# Reading a nanobody interface, one side chain at a time

Our target was a gamma-glutamylcyclotransferase family protein from the sponge Amphimedon queenslandica: MASRIFVYGTLKRGEWNHHLMTNKDNGYAALISEGRLVRPYPVVIMAVEGKKYGYSPRLLPEMPPDKPENIVNGELYEVDSNMLAVLDELETHPIRYKRLQTQCILTGTPSDKFPELAKGSTVDCEVYFYNQVKPEHYLLPFISNFKSADVAD

Our starting binder was a nanobody of 120 residues: QVQLVESGGGLVQAGGSLRLSCAASGSSLSSYIVGWYRQAPGKQREVVATSFSEDDSIYADSVKGRFTISRDNDKNTVDLQMNNLKPEDTADYYCRASGVGRGGRWIGYWGQGTQVTVSS

Predicted complex (target, then binder):
């Protein structure tokens, strides 16, 4: 059974955890296209707890009404059940992150493997929302595009 | 490569406490995410608490405030202190160590489990 997962952080191409998506021993994953979430949400950079250095982007489940809407850019993948189980464990679903239904709009030309899709298509998908949210997290700067290089130092 | 052995389960009255221990051999737990899971009869296995490091732990809402996971890298153990136990905590409890192995493969090891029964 295949699932469509929108990734906005370290699982994207060129980012720290992307290698998990490409390793066939973990399961199947195919890039559909770049995209953005239909609905706005904050994405904040948080230090990974217990590490001397290390940062991860965390998608927060509410957009504060008194702040500008934040566009969330990322990548849409089709994954099999084996890969989904790996991702769920990495994200400690449902405790640390909760995987929920949402929609994205494709902003790139989709892979030829998905001939039913086009740039501009709205696609049903799932995304990992941070599930350990505290009010102070909304005070952090909101970002639209995570890059590991921006937090490496 | 890693072997995990749980201990500390048993029968306890509601309101009581138990401490579960997960001892590892074959490799250090310091490089693994270690979680406690439980499975009640007729239900799916669920994560209860996860330790990412000595200072980084998270808990399911159903146990938050009552259970504490603690990691001892020197003893190569991860313990689950369970306080104010309720009949709905009755389950087989399992330790799991997981992480990224050689070549980027996701790896995981399970223990054999320990039974916890909370009587009303």

Let's begin with the site. The nanobody's CDR3 lay against a largely helical patch of the target that included L20, D25, N26, V86, E89 and L90. Its CDR2 met the target's loops, at E49, T92, I95, R96 and Q132. Numbering runs sequentially along each chain, with no antibody scheme, and both chains happen to have an R96.

Nothing here was measured in a laboratory: the structures and all changes in binding were a model's predictions. Each round was built on, and compared with, the best design so far, which I'll call the parent.

## 1. Position 58

The first substitution was I to V at position 58, in CDR2, and predicted affinity increased sharply. The isoleucine had rested against the target's T92, I95, R96 and Q132. Valine, one carbon smaller, kept I95 and Q132. A shorter list of contacts hardly explains such a gain, though the smaller side chain may have let CDR2 settle more comfortably. This design became the parent.

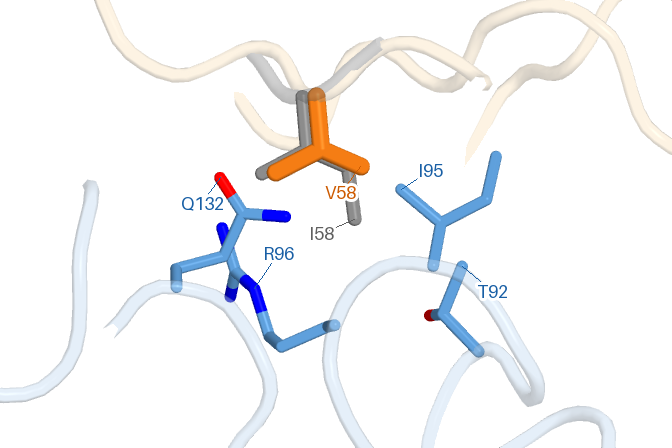
I to V at position 58, with the old side chain in gray, the new one in orange, and target residues T92, I95, R96 and Q132 in blue. Only one of the repeated predictions is pictured each time, with dashes for its possible hydrogen bonds; the text counts only contacts that most of the models share.

## 2. Positions 56 and 59

Next came D to N at position 56 with Y to F at position 59, both in CDR2. Predicted affinity was essentially unchanged. The binder's D56 had formed a salt bridge with target R96 while sitting close to the like charge of target E49. Neutral asparagine stayed against E49 and shed both the attraction and the repulsion, which may have cancelled. Position 59 grazed target I95 with either ring, and binder A60 gained a contact there. The parent stayed.

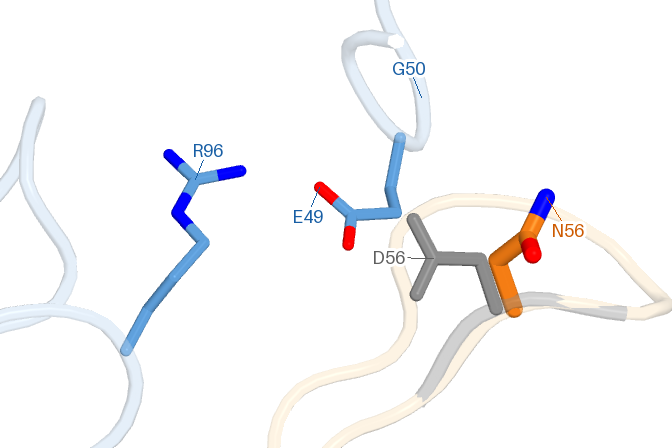
D to N at position 56, beside target E49, G50 and R96.

## 3. Positions 56 and 103

D to N at position 56 returned, now with G to L at position 103 in CDR3, and the modelled interface deteriorated. Asparagine again gave up the salt bridge to target R96. Leucine kept glycine's backbone hydrogen bond to target N23 and added no contact. Since the previous pair had been neutral, suspicion falls on the leucine, perhaps because the loop needed glycine's flexibility, but it was not tested alone. Neither substitution was kept.

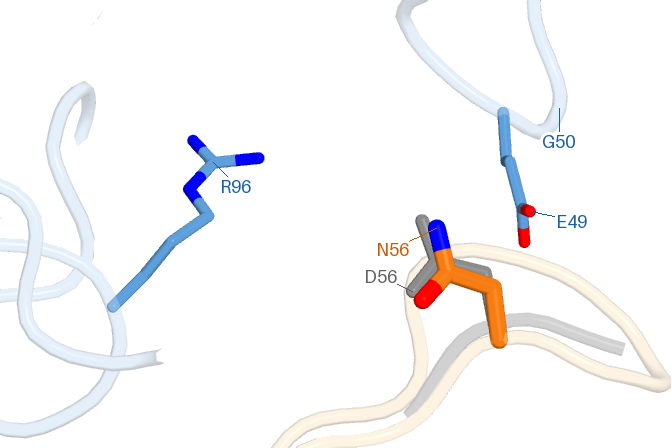
D to N at position 56, with target E49, G50 and R96 drawn.

## 4. Position 96

R to N at position 96, in the binder's CDR3, brought a large predicted loss. The arginine had lain against target E89 and formed a salt bridge with it. Asparagine is shorter and uncharged, so presumably it could not take over that job. The variant could not be placed reliably on the target, which left no new contacts to interpret, and it was dropped.

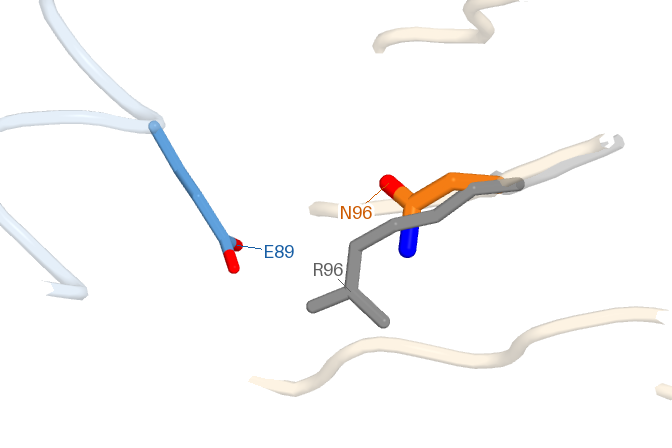
R to N at binder position 96, near target E89.

## 5. Position 106

With W to Y at position 106, also in CDR3, predicted affinity decreased steeply. Consider what the tryptophan had been doing: it pressed on the target's V86, E89 and L90, hydrogen-bonded to E89, and made a backbone hydrogen bond to N26. With tyrosine, no trustworthy binding arrangement emerged. A smaller aromatic ring was apparently not enough for this helical surface, and the parent kept its tryptophan.

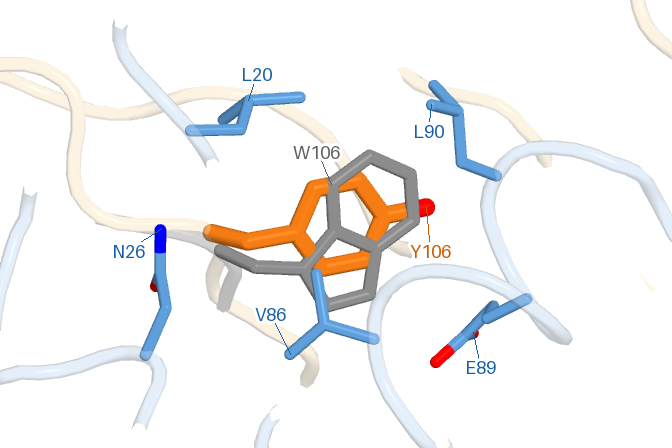
W to Y at position 106, among target L20, N26, V86, E89 and L90.

## 6. Positions 55 and 57

Back in CDR2, D to A at position 55 was paired with S to N at position 57. The modelled interface improved. Neither original residue had held a steady contact with the target; afterwards, A55 just brushed target E49, and N57 still had no stable partner. Removing a negative charge near E49 could have helped, but the contacts explain little and neither substitution can be credited alone. Both went into the new parent.

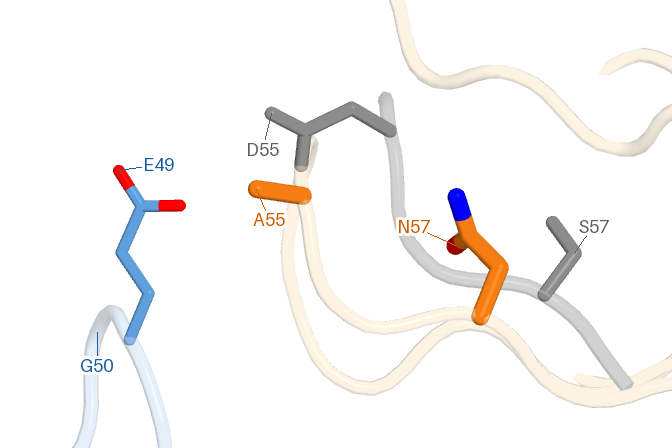
D to A at position 55 and S to N at position 57, with target E49 and G50.

## 7. Position 106

W to G at position 106 produced a large predicted loss. In this parent, the tryptophan covered target L20 as well as V86, E89 and L90, and retained its hydrogen bonds to N26 and E89. Glycine removed the side chain altogether, and the binder's placement became uncertain, as it had with tyrosine. Together, the two discarded variants suggested that the broad indole ring was an anchor.

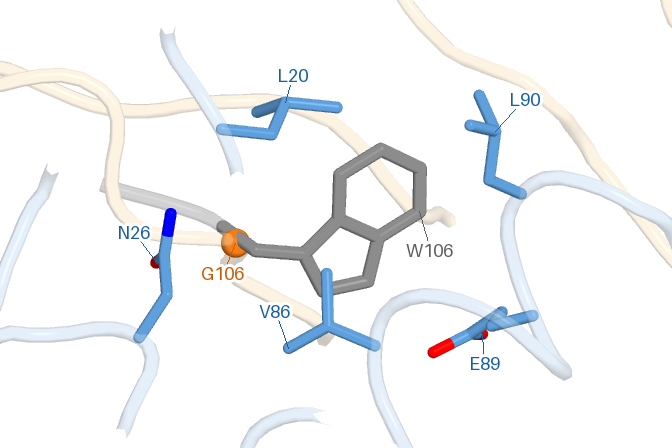
W to G at position 106, with the variant laid onto the parent's pose beside target L20, N26, V86, E89 and L90.

## 8. Position 100

V to L at position 100, in CDR3, left predicted affinity about where it was. Valine had only skimmed the target's H19 and L20, whereas the longer leucine sat against L20. So a closer hydrophobic contact did not automatically make a better design, and valine remained in the parent.

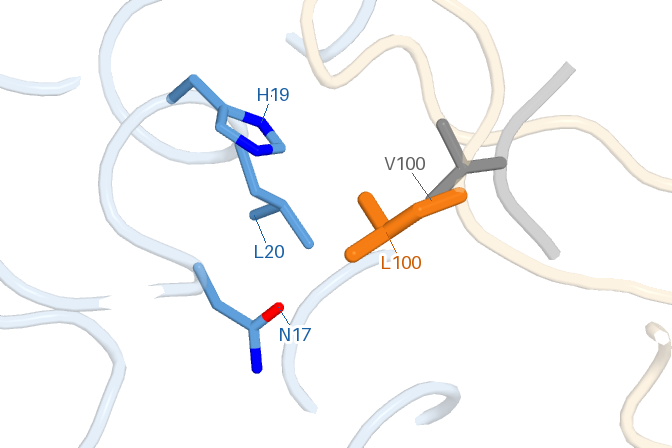
V to L at position 100, facing target N17, H19 and L20.

## 9. Position 52

Then came F to S at position 52, in CDR2, and predicted affinity increased. The phenylalanine had leaned on the target's K51 and R96; serine made a backbone hydrogen bond to K51 instead. Its neighbours adjusted too. Binder E54 came to rest on target Y53, and binder D56 exchanged its salt bridge with target R96 for a backbone hydrogen bond. My reading is that removing a bulky ring let CDR2 fit these polar loops more closely. Serine was carried forward.

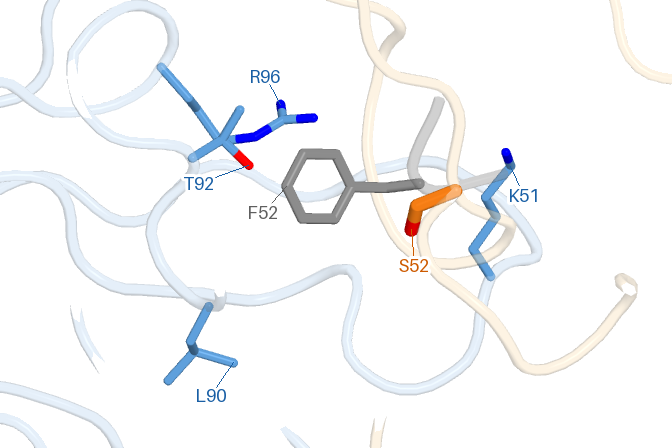
F to S at position 52, with target K51, L90, T92 and R96.

## 10. Positions 54 and 103

E to L at position 54, together with G to D at position 103, gave a predicted loss. In CDR2, leucine gave up the contact with target Y53 and made only glancing ones with V48, K51 and G54. In CDR3, aspartate preserved the backbone hydrogen bond to target N23 but put a negative charge near target D25. Repulsion, the loss of glycine's flexibility or the missing Y53 contact could each have contributed. The parent stood.

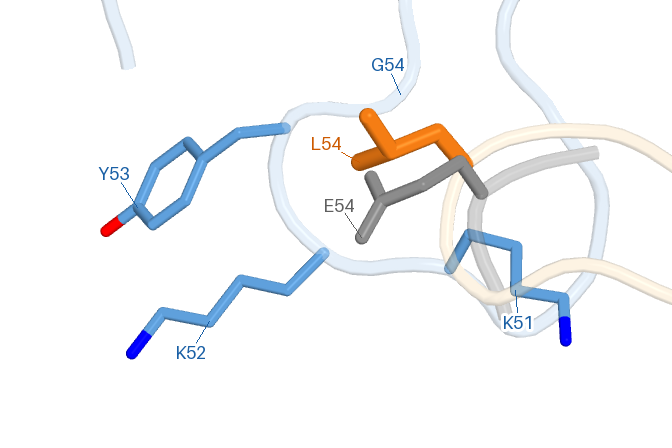
E to L at position 54, alongside target K51, K52, Y53 and G54.

## 11. Position 54

E to T at position 54 made no appreciable difference to the modelled interface's standing. Where glutamate had rested on target Y53, threonine lightly touched V48, K51, Y53 and G54. Firm contact with Y53 therefore seemed dispensable. That hints that position 103 caused the previous loss, although threonine cannot tell us how leucine alone would have behaved. Glutamate stayed.

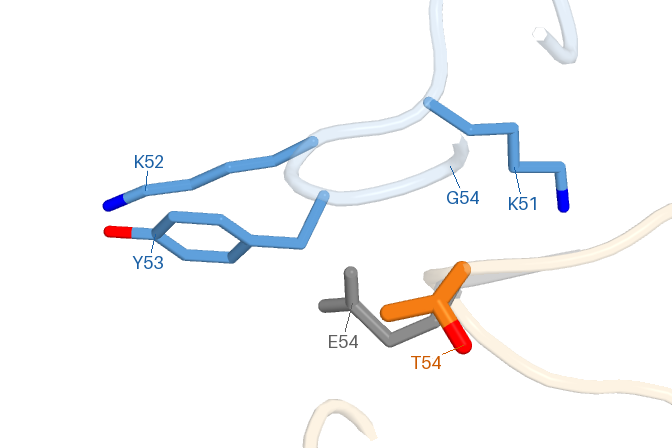
E to T at position 54, alongside target K51, K52, Y53 and G54.

## 12. Position 96

After R to L at position 96 of the binder, the modelled interface deteriorated badly. Leucine scarcely reached target E89 and could form no salt bridge. Hydrogen bonds also vanished elsewhere: from binder S52 to target K51, from binder S98 to target E89, and from binder G104 to target N26. The arginine seemed to help hold both CDRs in place, and it was retained.

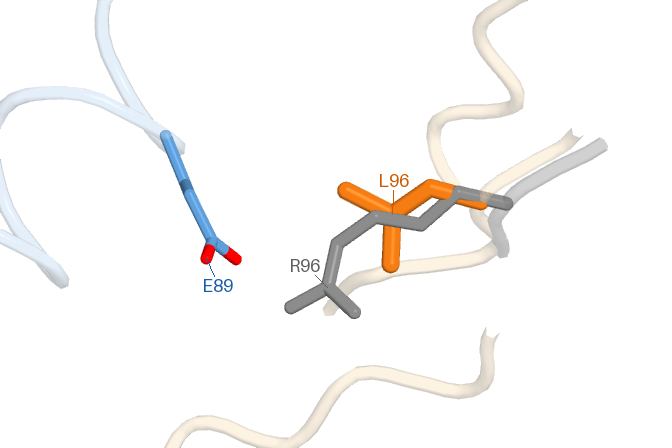
R to L at binder position 96, near target E89.

## 13. Positions 59 and 105

This round combined Y to G at position 59, in CDR2, with R to Y at position 105, in CDR3. Predicted affinity decreased greatly. Position 105 still lay against target D25, but without a positive charge to complement it. Position 59 kept its faint contacts with target I95 and Q132, and binder A60 gained one with I95.

Meanwhile, the binder's S52, E54 and K64 lost their respective contacts with target K51, Y53 and Q132. Glycine may have loosened the CDR2 region, or the lost charge may have mattered; the pair cannot tell us which. Both substitutions were discarded.

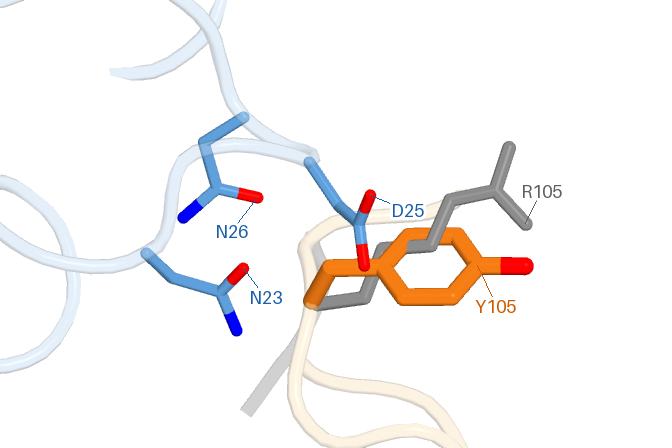
R to Y at position 105, next to target N23, D25 and N26.

## 14. Positions 50 and 96

T to R at position 50, in CDR2, came with R to Y at position 96, in CDR3, and the result was a large predicted loss. The new R50 rested on target T92, as threonine had. Y96 touched target E89 and hydrogen-bonded to it, but the salt bridge was gone. A new one, between binder D56 and target R58, evidently did not compensate, and the parent was unchanged.

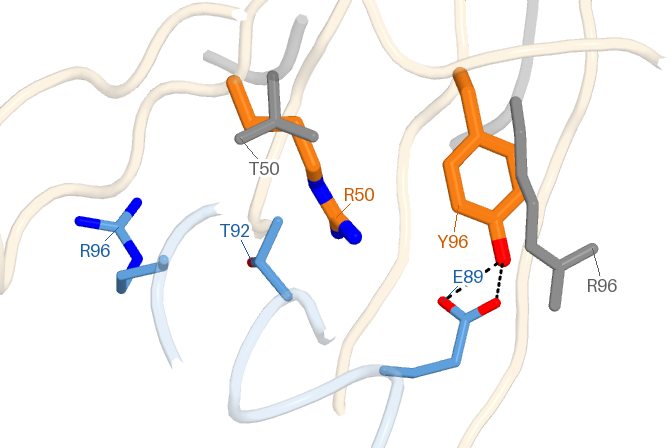
T to R at position 50 and R to Y at position 96 of the binder, with target E89, T92 and R96.

## 15. Position 53

Predicted affinity held roughly level with S to A at position 53, in CDR2. Both residues made only marginal contact with target K51, so the serine hydroxyl appeared to contribute little. The substitution was not adopted.

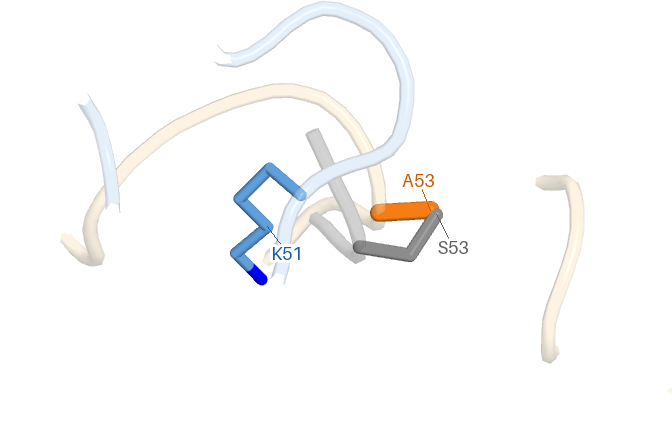
S to A at position 53, beside target K51.

## 16. Position 96

Here R to Y at position 96 was made alone, and the modelled interface deteriorated severely. Tyrosine again offered target E89 contact and a hydrogen bond in place of the salt bridge. Binder I33 picked up target L90, while binder E54 lost target Y53 and binder G104 lost its backbone hydrogen bond to target N26. So tyrosine needed no help from position 50 to cause a large predicted loss. A neutral hydrogen bond seemed a poor replacement for the charge pair, and arginine stayed.

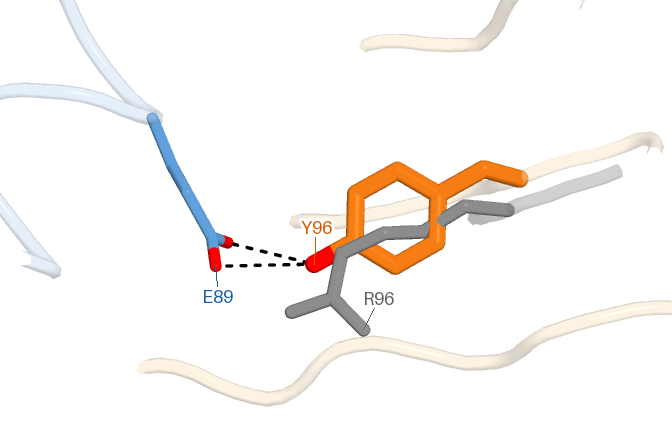
R to Y at binder position 96, near target E89.

## 17. Positions 52 and 96

With S to H at position 52 and R to G at position 96, predicted affinity decreased. Histidine traded serine's backbone hydrogen bond to target K51 for hydrogen bonds to target T92 and R96, and lay against the latter. Binder D56 switched from its backbone hydrogen bond back to a salt bridge with target R96, and binder E54 left target Y53.

In CDR3, glycine had no lasting contact, and binder S98 lost its hydrogen bond to target E89. The predicted loss was milder than with the other replacements at position 96. Histidine may have compensated in part, but neither substitution was tried alone, and neither was kept.

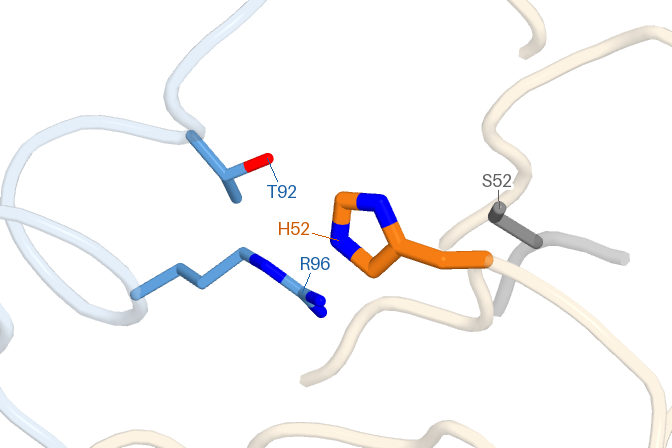
S to H at position 52, with target T92 and R96.

## The final design and what the predictions favored

The best design was the parent that emerged from round 9: QVQLVESGGGLVQAGGSLRLSCAASGSSLSSYIVGWYRQAPGKQREVVATSSSEADNVYADSVKGRFTISRDNDKNTVDLQMNNLKPEDTADYYCRASGVGRGGRWIGYWGQGTQVTVSS

It carried F to S at position 52, D to A at position 55, S to N at position 57 and I to V at position 58. Together they gave a large predicted gain over the start, with a confidently modelled interface.

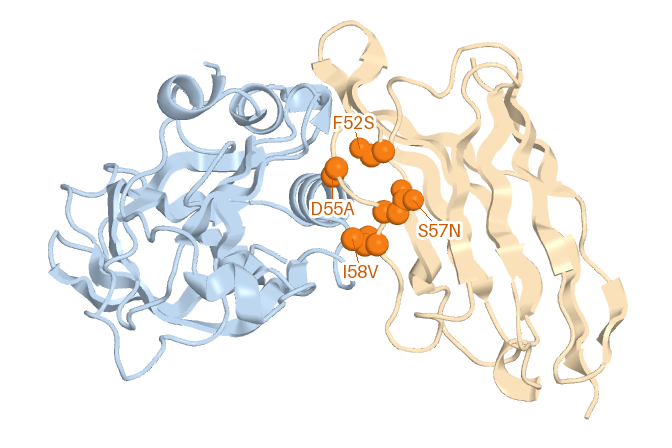
The whole final complex, with the target in pale blue, the binder in pale orange, and side chains that differ from the start as orange spheres.

So what did this target want from a binder? On the helical patch, the predictions favored two CDR3 anchors: a long, positive arginine at position 96, paired with target E89, and a tryptophan at 106, spread over target L20, V86, E89 and L90. Binder S98 added a hydrogen bond to E89. Glycine at 103 and arginine at 105, near target N23 and D25, also looked worth keeping, although that evidence came only from paired substitutions.

Against the target's loops, the predictions favored smaller CDR2 side chains: valine at 58, beside target I95 and Q132, and serine at 52, beside target K51. Alanine at 55 and asparagine at 57 were favored as a pair, while positions 53, 54 and 100 each tolerated a substitution without benefit.

Above all, the predictions argued against removing the positive charge at binder position 96 or shrinking the ring at 106. More tentatively, they disfavored an acid near target D25 and a glycine at binder position 59. Every predicted gain came from adjusting CDR2 while the CDR3 anchors stayed in place.